# A minibinder against a TPR repeat protein

The target is a TPR repeat family protein from Orientia tsutsugamushi.

Target sequence: MHQHIIAKGIALNNLEKPKEAIENFDLAIKYNPRFAEAYNNKAISYGKLGKDKEAIVLCDLAKNINLNYVTAYNNKGASLAILGQYEEAIEKL

Starting binder: SPPPLSESEIEANNISQFFHNFIRVLSASSSSDDDDADDVAAAKAFLASISGPDALERKETFLDEHPRIKKKFKRFERVLRRLERRQRRRQ

The predicted pose of the binder on its target:
């Protein structure tokens, strides 16, 4: 059941429907509040909505659950770059 | 614990997430340069096409066919790895 909810949310993100994807990730979190992947994927949805400060908070939650969750570190880095906290990175692209 | 996503589903999702992040940073860093606009458009079109178990092969093919994008993508990878190390070092 939880696996299908995550898969649907991922598909909705890939269809550029981040608000609907968030509803699915919130449902997954309700069933398993320690599901790091759900927090990470919700962060991606927030990035698509331009809500990078919120995305960072969700990335940190995913990292707190799973310290080796490389994708959450990458997502946080991207949001920090957008917000200008890693200005060197943005200018060199 | 719930059963994990399949390995191919995880790989495709990771590739899509990474490319989304790349496009977001590329768009934010791009100017009115026509080459930058073309690169963003091509990357967006590729991202819309990613699916299924061959996502890694498709990514490598796309990058090989777009050398300007490949150069920027490799630079983006290096920047994110540096940022990851900084985040881990603080904790």

All structures and binding changes here are computed predictions, and none has been measured at the bench.

## Helices 1 and 4 of the binder

Trial 1 makes the swap N13H in helix 1, and the complex is predicted to be less tight than the starting design, our reference until something beats it. Binder N13 rests against target I10, whereas the histidine variant cannot be placed reliably on the target. The ring may be too bulky for that spot.

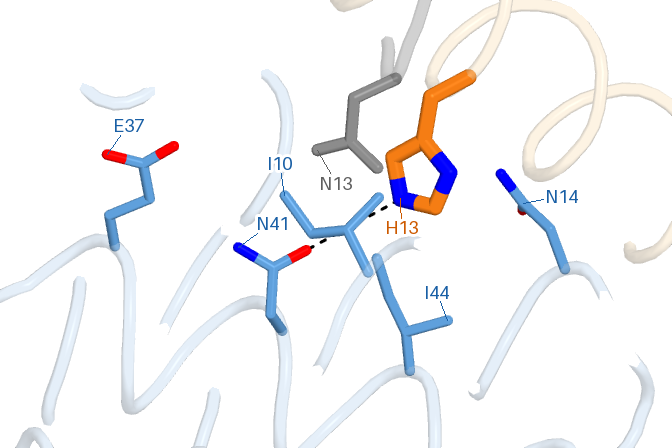
Binder swap N13H, with the old side chain gray, the new one orange, and target residues including I10, N14 and N41 blue. Throughout, dashed lines are the polar contacts of just the one model drawn; the discussion ignores those that don't recur across predictions.

Trial 2 combines L26I in helix 1 with L83Y and E84D in helix 4, and the prediction is weakened binding. In the reference, L83 lies against target G77 and Y86, E84 leans on target Y73, and L26 has no regular partner. The variant's position is uncertain, so I cannot single out a culprit.

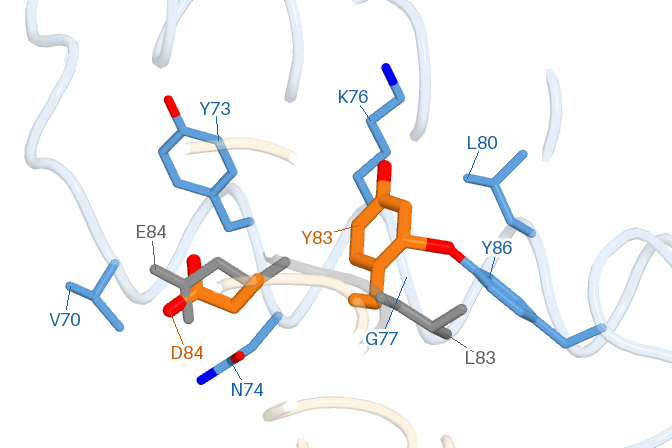
L83Y and E84D, with target Y73, G77, L80 and Y86.

In trial 3, the R75Q mutant is expected to bind less avidly than the reference. R75, in helix 4, lies against target L93, and with glutamine the binder finds no convincing placement. Arginine's long aliphatic stem probably reaches that leucine better than a shorter amide can.

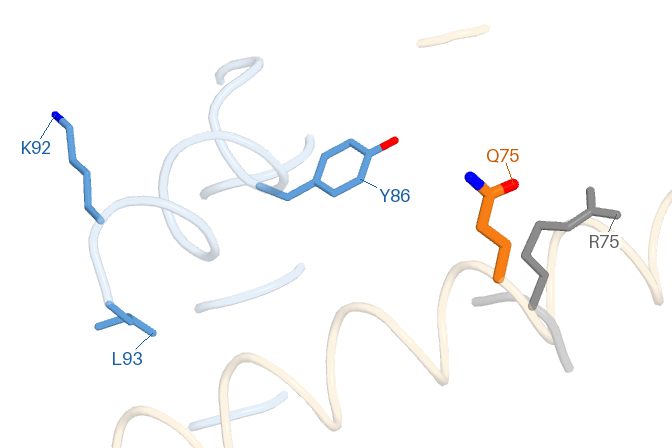
R75Q, with target Y86, K92 and L93.

Trial 4 brings P3H in the N-terminal loop together with F18H and N21D in helix 1, and the modelled complex is less tight than the reference. P3 has no settled contact, but F18 touches target N74, and N21 hydrogen-bonds to target N75 while touching A78. Aspartate would remove a hydrogen-bond donor and put a charge there. That is a plausible cost, though the variant yields no dependable structure to check.

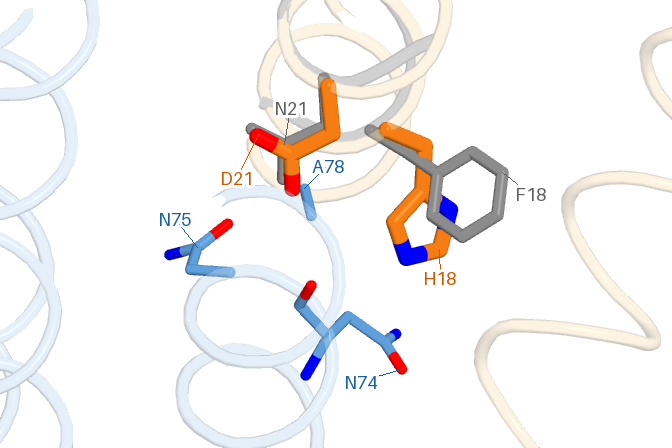
N21D and F18H laid onto the reference pose, with target N74, N75 and A78.

For Q17I in trial 5, predicted binding is greatly improved. This helix 1 position gives up a hydrogen bond to target N41, keeps its contact with I44 and adds T71. I read that as a branched hydrocarbon fitting between an isoleucine and a threonine methyl, without the cost of stripping water from an amide. Nearby, binder N14 gains target T71, and binder H20 gains packing with target N13 and a hydrogen bond to target N14, although binder L80 loses target G77. The Q17I design becomes the reference.

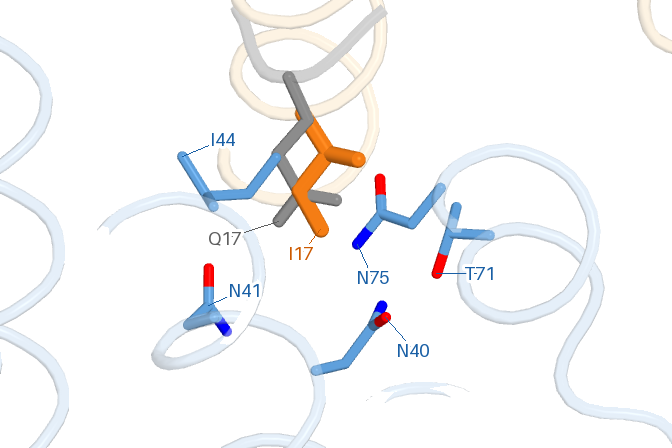
Q17I, with target N41, I44 and T71.

## The contact face and the helices around it

In trial 6, the R58A mutant is expected to bind far less avidly than the new reference. Neither side chain at this helix 3 position engages the target consistently, so the contacts do not explain the drop. An effect on the binder's own fold or charge is possible.

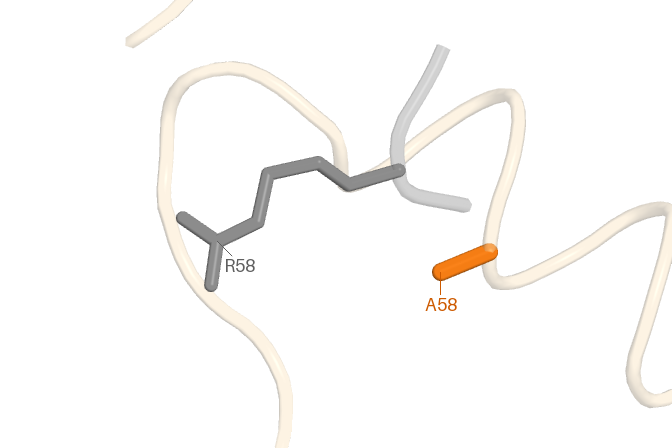
R58A, with no target residue near enough to draw.

Trial 7 joins F18I and A28E in helix 1 to E84D, and the complex is predicted to be much less tight. F18 lies against target T71 and N74, while isoleucine only grazes N74. E28 makes fuller contact with target I82 than alanine does, but brings a charge to a hydrophobic side chain. D84 still meets target Y73, though binder Q87 stops packing against that ring. Any of these could contribute.

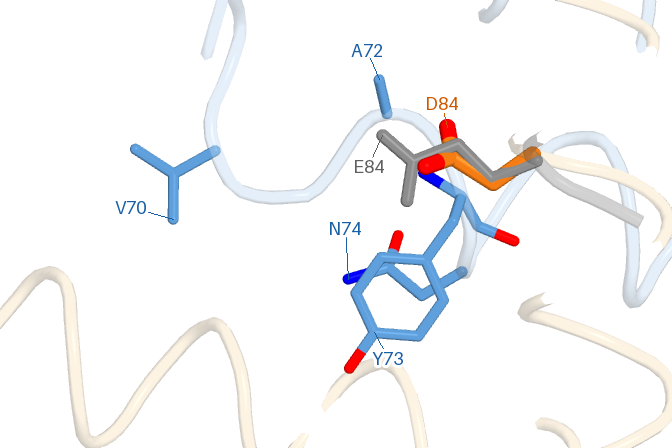
E84D, with target V70, Y73 and N74.

With H20Q and S29F in helix 1 and L80T in helix 4, trial 8 gives sharply weakened predicted binding. Q20 keeps the hydrogen bonds to target N14 and K48 and adds one to the target N13 backbone, but no longer packs against K48. F29 spreads from target I90 onto A81 and I82, and T80 adds a hydrogen bond to target N74. Elsewhere, binder N14 loses target T71, and Q87 loses its bond to the target Y73 backbone. These mixed changes hardly explain so large a fall, and they warn against treating new contacts as progress.

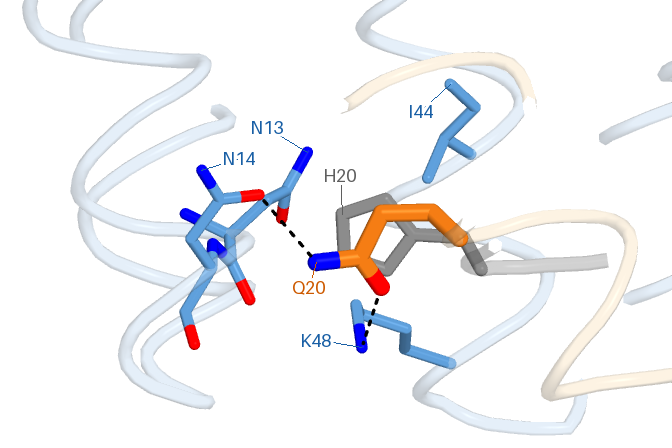
H20Q, with target N13, N14, I44 and K48.

The trial 9 mutant, carrying P2E, N21V and R86Q, is expected to bind much less avidly. In the reference, loop residue P2 sits against target M1 and H2, and R86 in helix 4 just brushes target Y86. The variant cannot be positioned with confidence. Valine's side chain cannot reproduce the hydrogen bond from N21 to target N75, which makes it a suspect, though losing the proline could matter too.

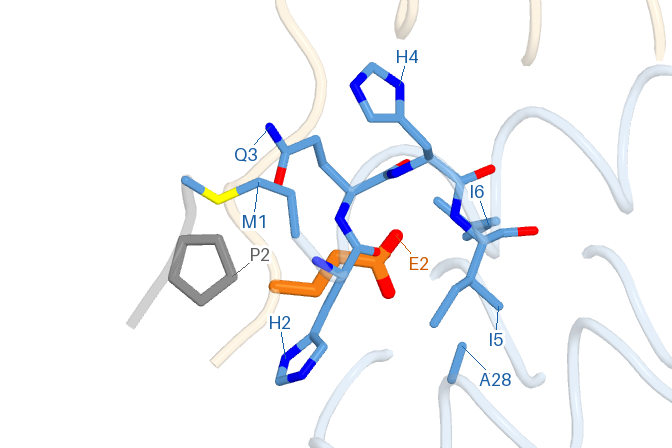
P2E laid onto the reference pose, with target M1, H2, Q3 and H4.

Trial 10 makes A48S in helix 2, and the computed complex is far less tight than the reference. Alanine only skims target N14 and L15, and serine has no lasting contact. Binder S16 and H20 both lose their hydrogen bonds to target N14, and H20 also leaves target N13. The added hydroxyl may disturb how helix 2 supports helix 1.

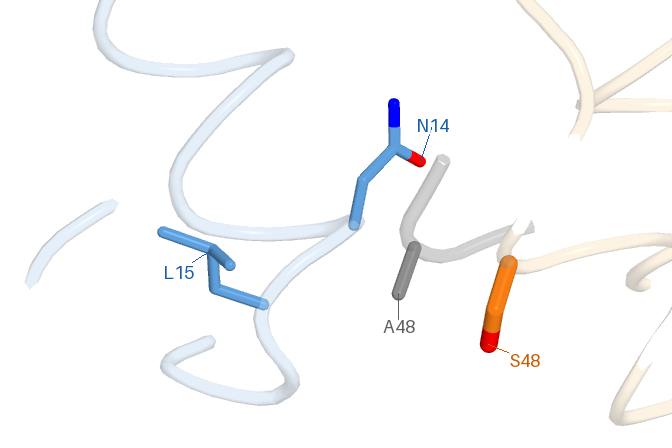
A48S, with target N14 and L15.

Trial 11 combines H20T and R24Q in helix 1 with Q91S at the C-terminus, and the prediction is greatly weakened binding. H20 spans target N13, N14, I44 and K48, and Q91 hydrogen-bonds to target Y73. R24 forms a salt bridge with target D52, bonds to the G47 backbone and touches I82. No trustworthy placement emerges for the variant. Shorter side chains probably fall short of these partners, and glutamine has no charge to offer D52.

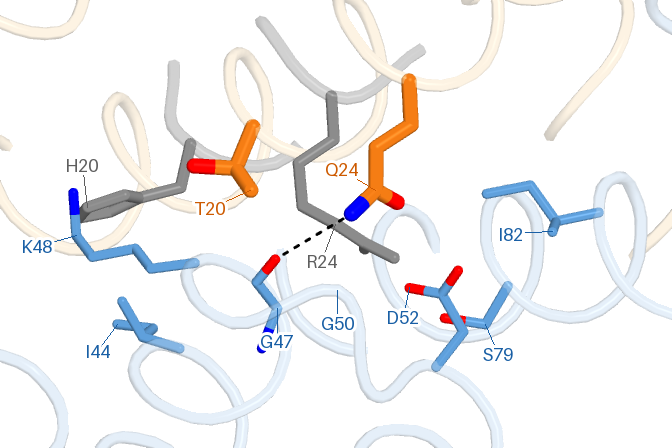
R24Q and H20T, with target I44, G47, K48 and D52.

## The surface around target G77 and Y86

Trial 12 makes F18I, L80M and L83F, and the complex is predicted to be tighter than the reference. Where L83 touches target G77 and Y86, phenylalanine also reaches target Y73, K76 and L80, and its backbone hydrogen-bonds to Y86. Binder M80 keeps target N74 and extends to G77 and A78. Glycine leaves a hollow on a helix surface, which a flat ring and a flexible methionine plausibly fill better than leucines do.

I18 retains target T71 but not N74. Elsewhere, binder N21 gains a hydrogen bond to target N74 and V25 gains target A89, while Q87 loses some of its hold on target Y73 and K76. F18I also appears in the losing trial 7, and no swap here is tested alone, so the credit belongs to the set. All three join Q17I in the reference.

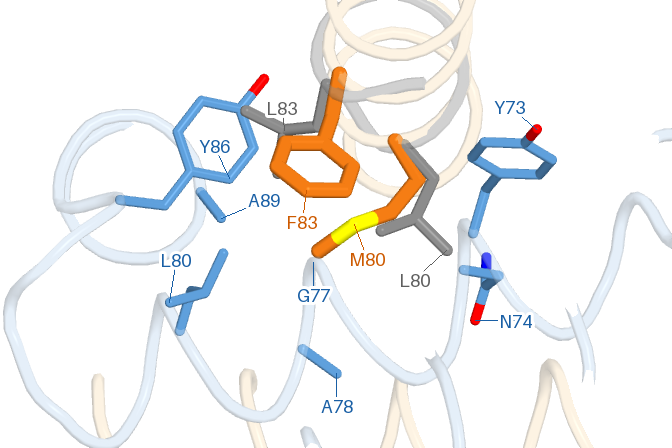
L83F and L80M, with target Y73, N74, G77, A78 and Y86.

## The flanks of the interface

In trial 13, the mutant with H20E, K44H and R86V is expected to bind less avidly than this reference. E20 forms a salt bridge with target K48, but gives up histidine's hydrogen bond to target N14 and sits near the like charge of target E16. In helix 2, K44H removes a faint contact with that same glutamate, and R86V removes a salt bridge that R86 now makes with target E88. New bridges from binder D33 to target K92 and from binder R75 to target E91 apparently do not compensate.

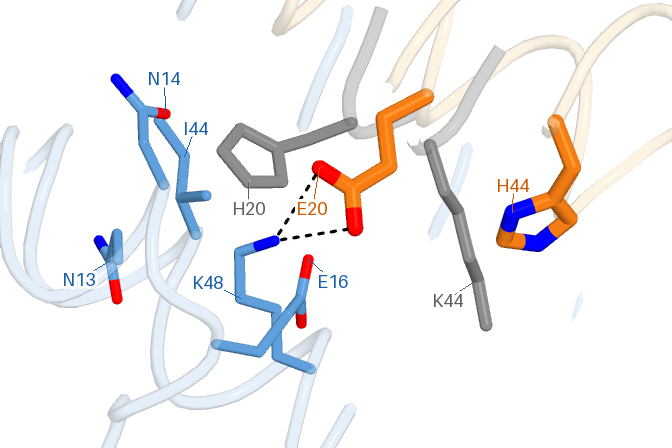
H20E and K44H, with target N14, E16 and K48.

Trial 14 makes S29M in helix 1, and the modelled complex is less tight. Methionine keeps serine's contact with target I90 and adds L93, which looks attractive locally. Further along the helix, however, binder S16 and H20 lose their hydrogen bonds to target N14, as in trial 10. Extra bulk at one end may lever the other end out of place.

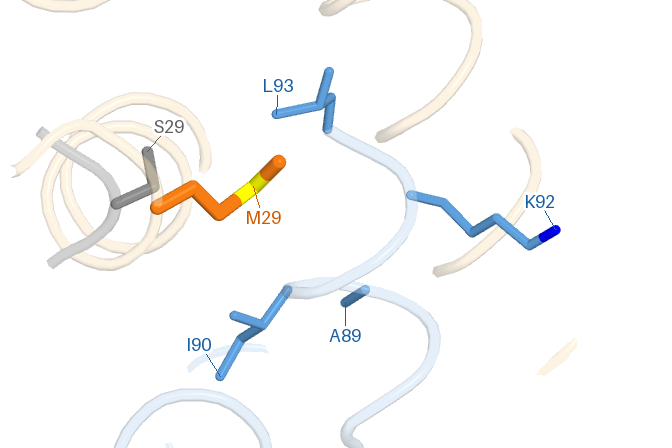
S29M, with target A89, I90 and L93.

For R82A in trial 15, predicted binding is weakened. R82, in helix 4, lies along target E88 and forms a salt bridge with it, whereas alanine scarcely reaches target Y86. Losing the charge pair is the simplest explanation, although the hydrogen bonds to target N14 disappear here as well.

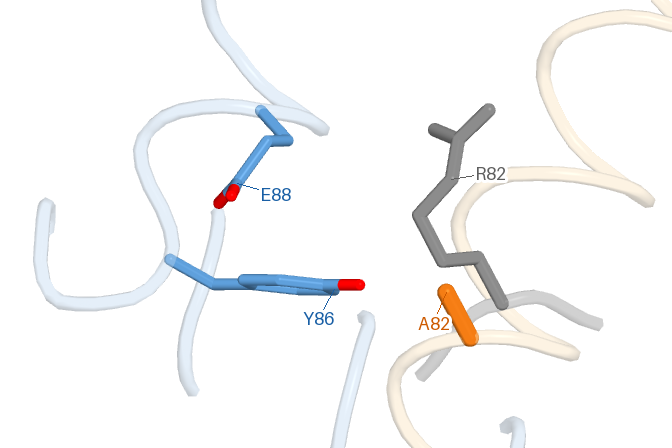
R82A, with target Y86 and E88.

## Along helices 1 and 4

The trial 16 mutant, with S1N, R24Q and E84D, is expected to bind far less avidly. S1, at the N-terminus, has no fixed partner, but R24 holds target D52 and G47, and E84 rests on target Y73. As in trial 11, a variant containing R24Q has no well-defined binding mode, which points toward the lost salt bridge. Yet E84D also occurs only in losing variants, so the blame stays unresolved.

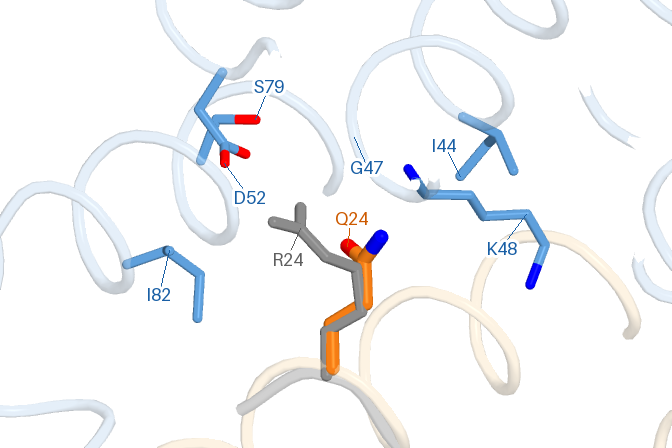
R24Q laid onto the reference pose, with target G47, D52 and I82.

Trial 17 combines I17A, R75S and F83H, and the complex is predicted to be much less tight. A17 keeps target T71 but loses I44. S75 loses arginine's hydrogen bond to the target K92 backbone and hardly reaches L93. H83 contacts only target G77 and Y86, and binder V79 comes away from Y86. Each swap trims packing, so the losses probably add up.

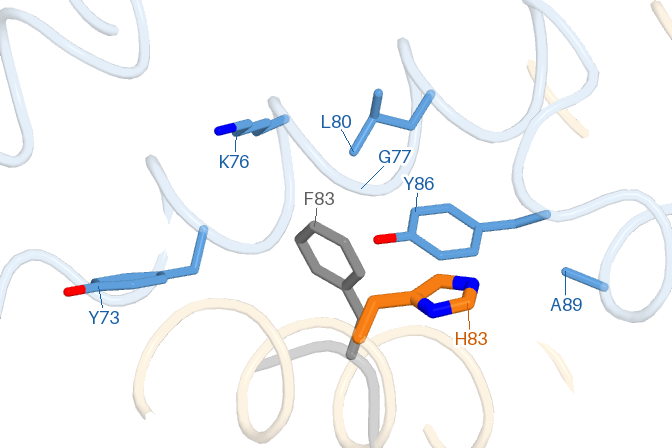
F83H, with target Y73, K76, G77, L80 and Y86.

## The whole interface

The best design is that of trial 12, carrying Q17I, F18I, L80M and L83F, and it is predicted to bind far better than the start.

Its sequence: SPPPLSESEIEANNISIIFHNFIRVLSASSSSDDDDADDVAAAKAFLASISGPDALERKETFLDEHPRIKKKFKRFERVMRRFERRQRRRQ

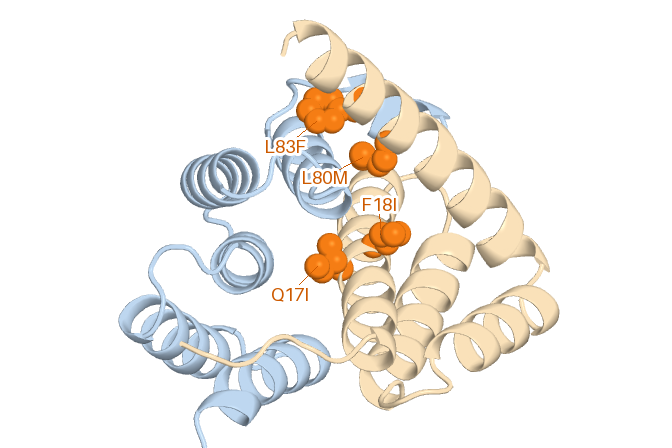
The final complex, with the target pale blue, the binder pale orange, and the side chains changed from the start as orange spheres.

The predictions favor hydrophobic side chains at two sites. One is binder position 17, where isoleucine against target I44 and T71 gives the only gain traced to a single swap. The other is the surface around target G77, covered by binder M80 and F83, which are favored as a set with I18.

Around these, they favor keeping polar side chains with the right reach and charge: H20 for target N14 and K48, N21 for target N74 and N75, R24 for target D52, R75 for target K92 and L93, and R82 for target E88. Single swaps support R75 and R82, while the case for the others rests on combined swaps.

They argue against shortening those arginines, placing acids at binder positions 20 or 21, adding bulk at 13 or 29, and perhaps shortening E84. They also favor leaving binder A48 and R58 alone, since changing either greatly weakens predicted binding despite little or no contact with the target.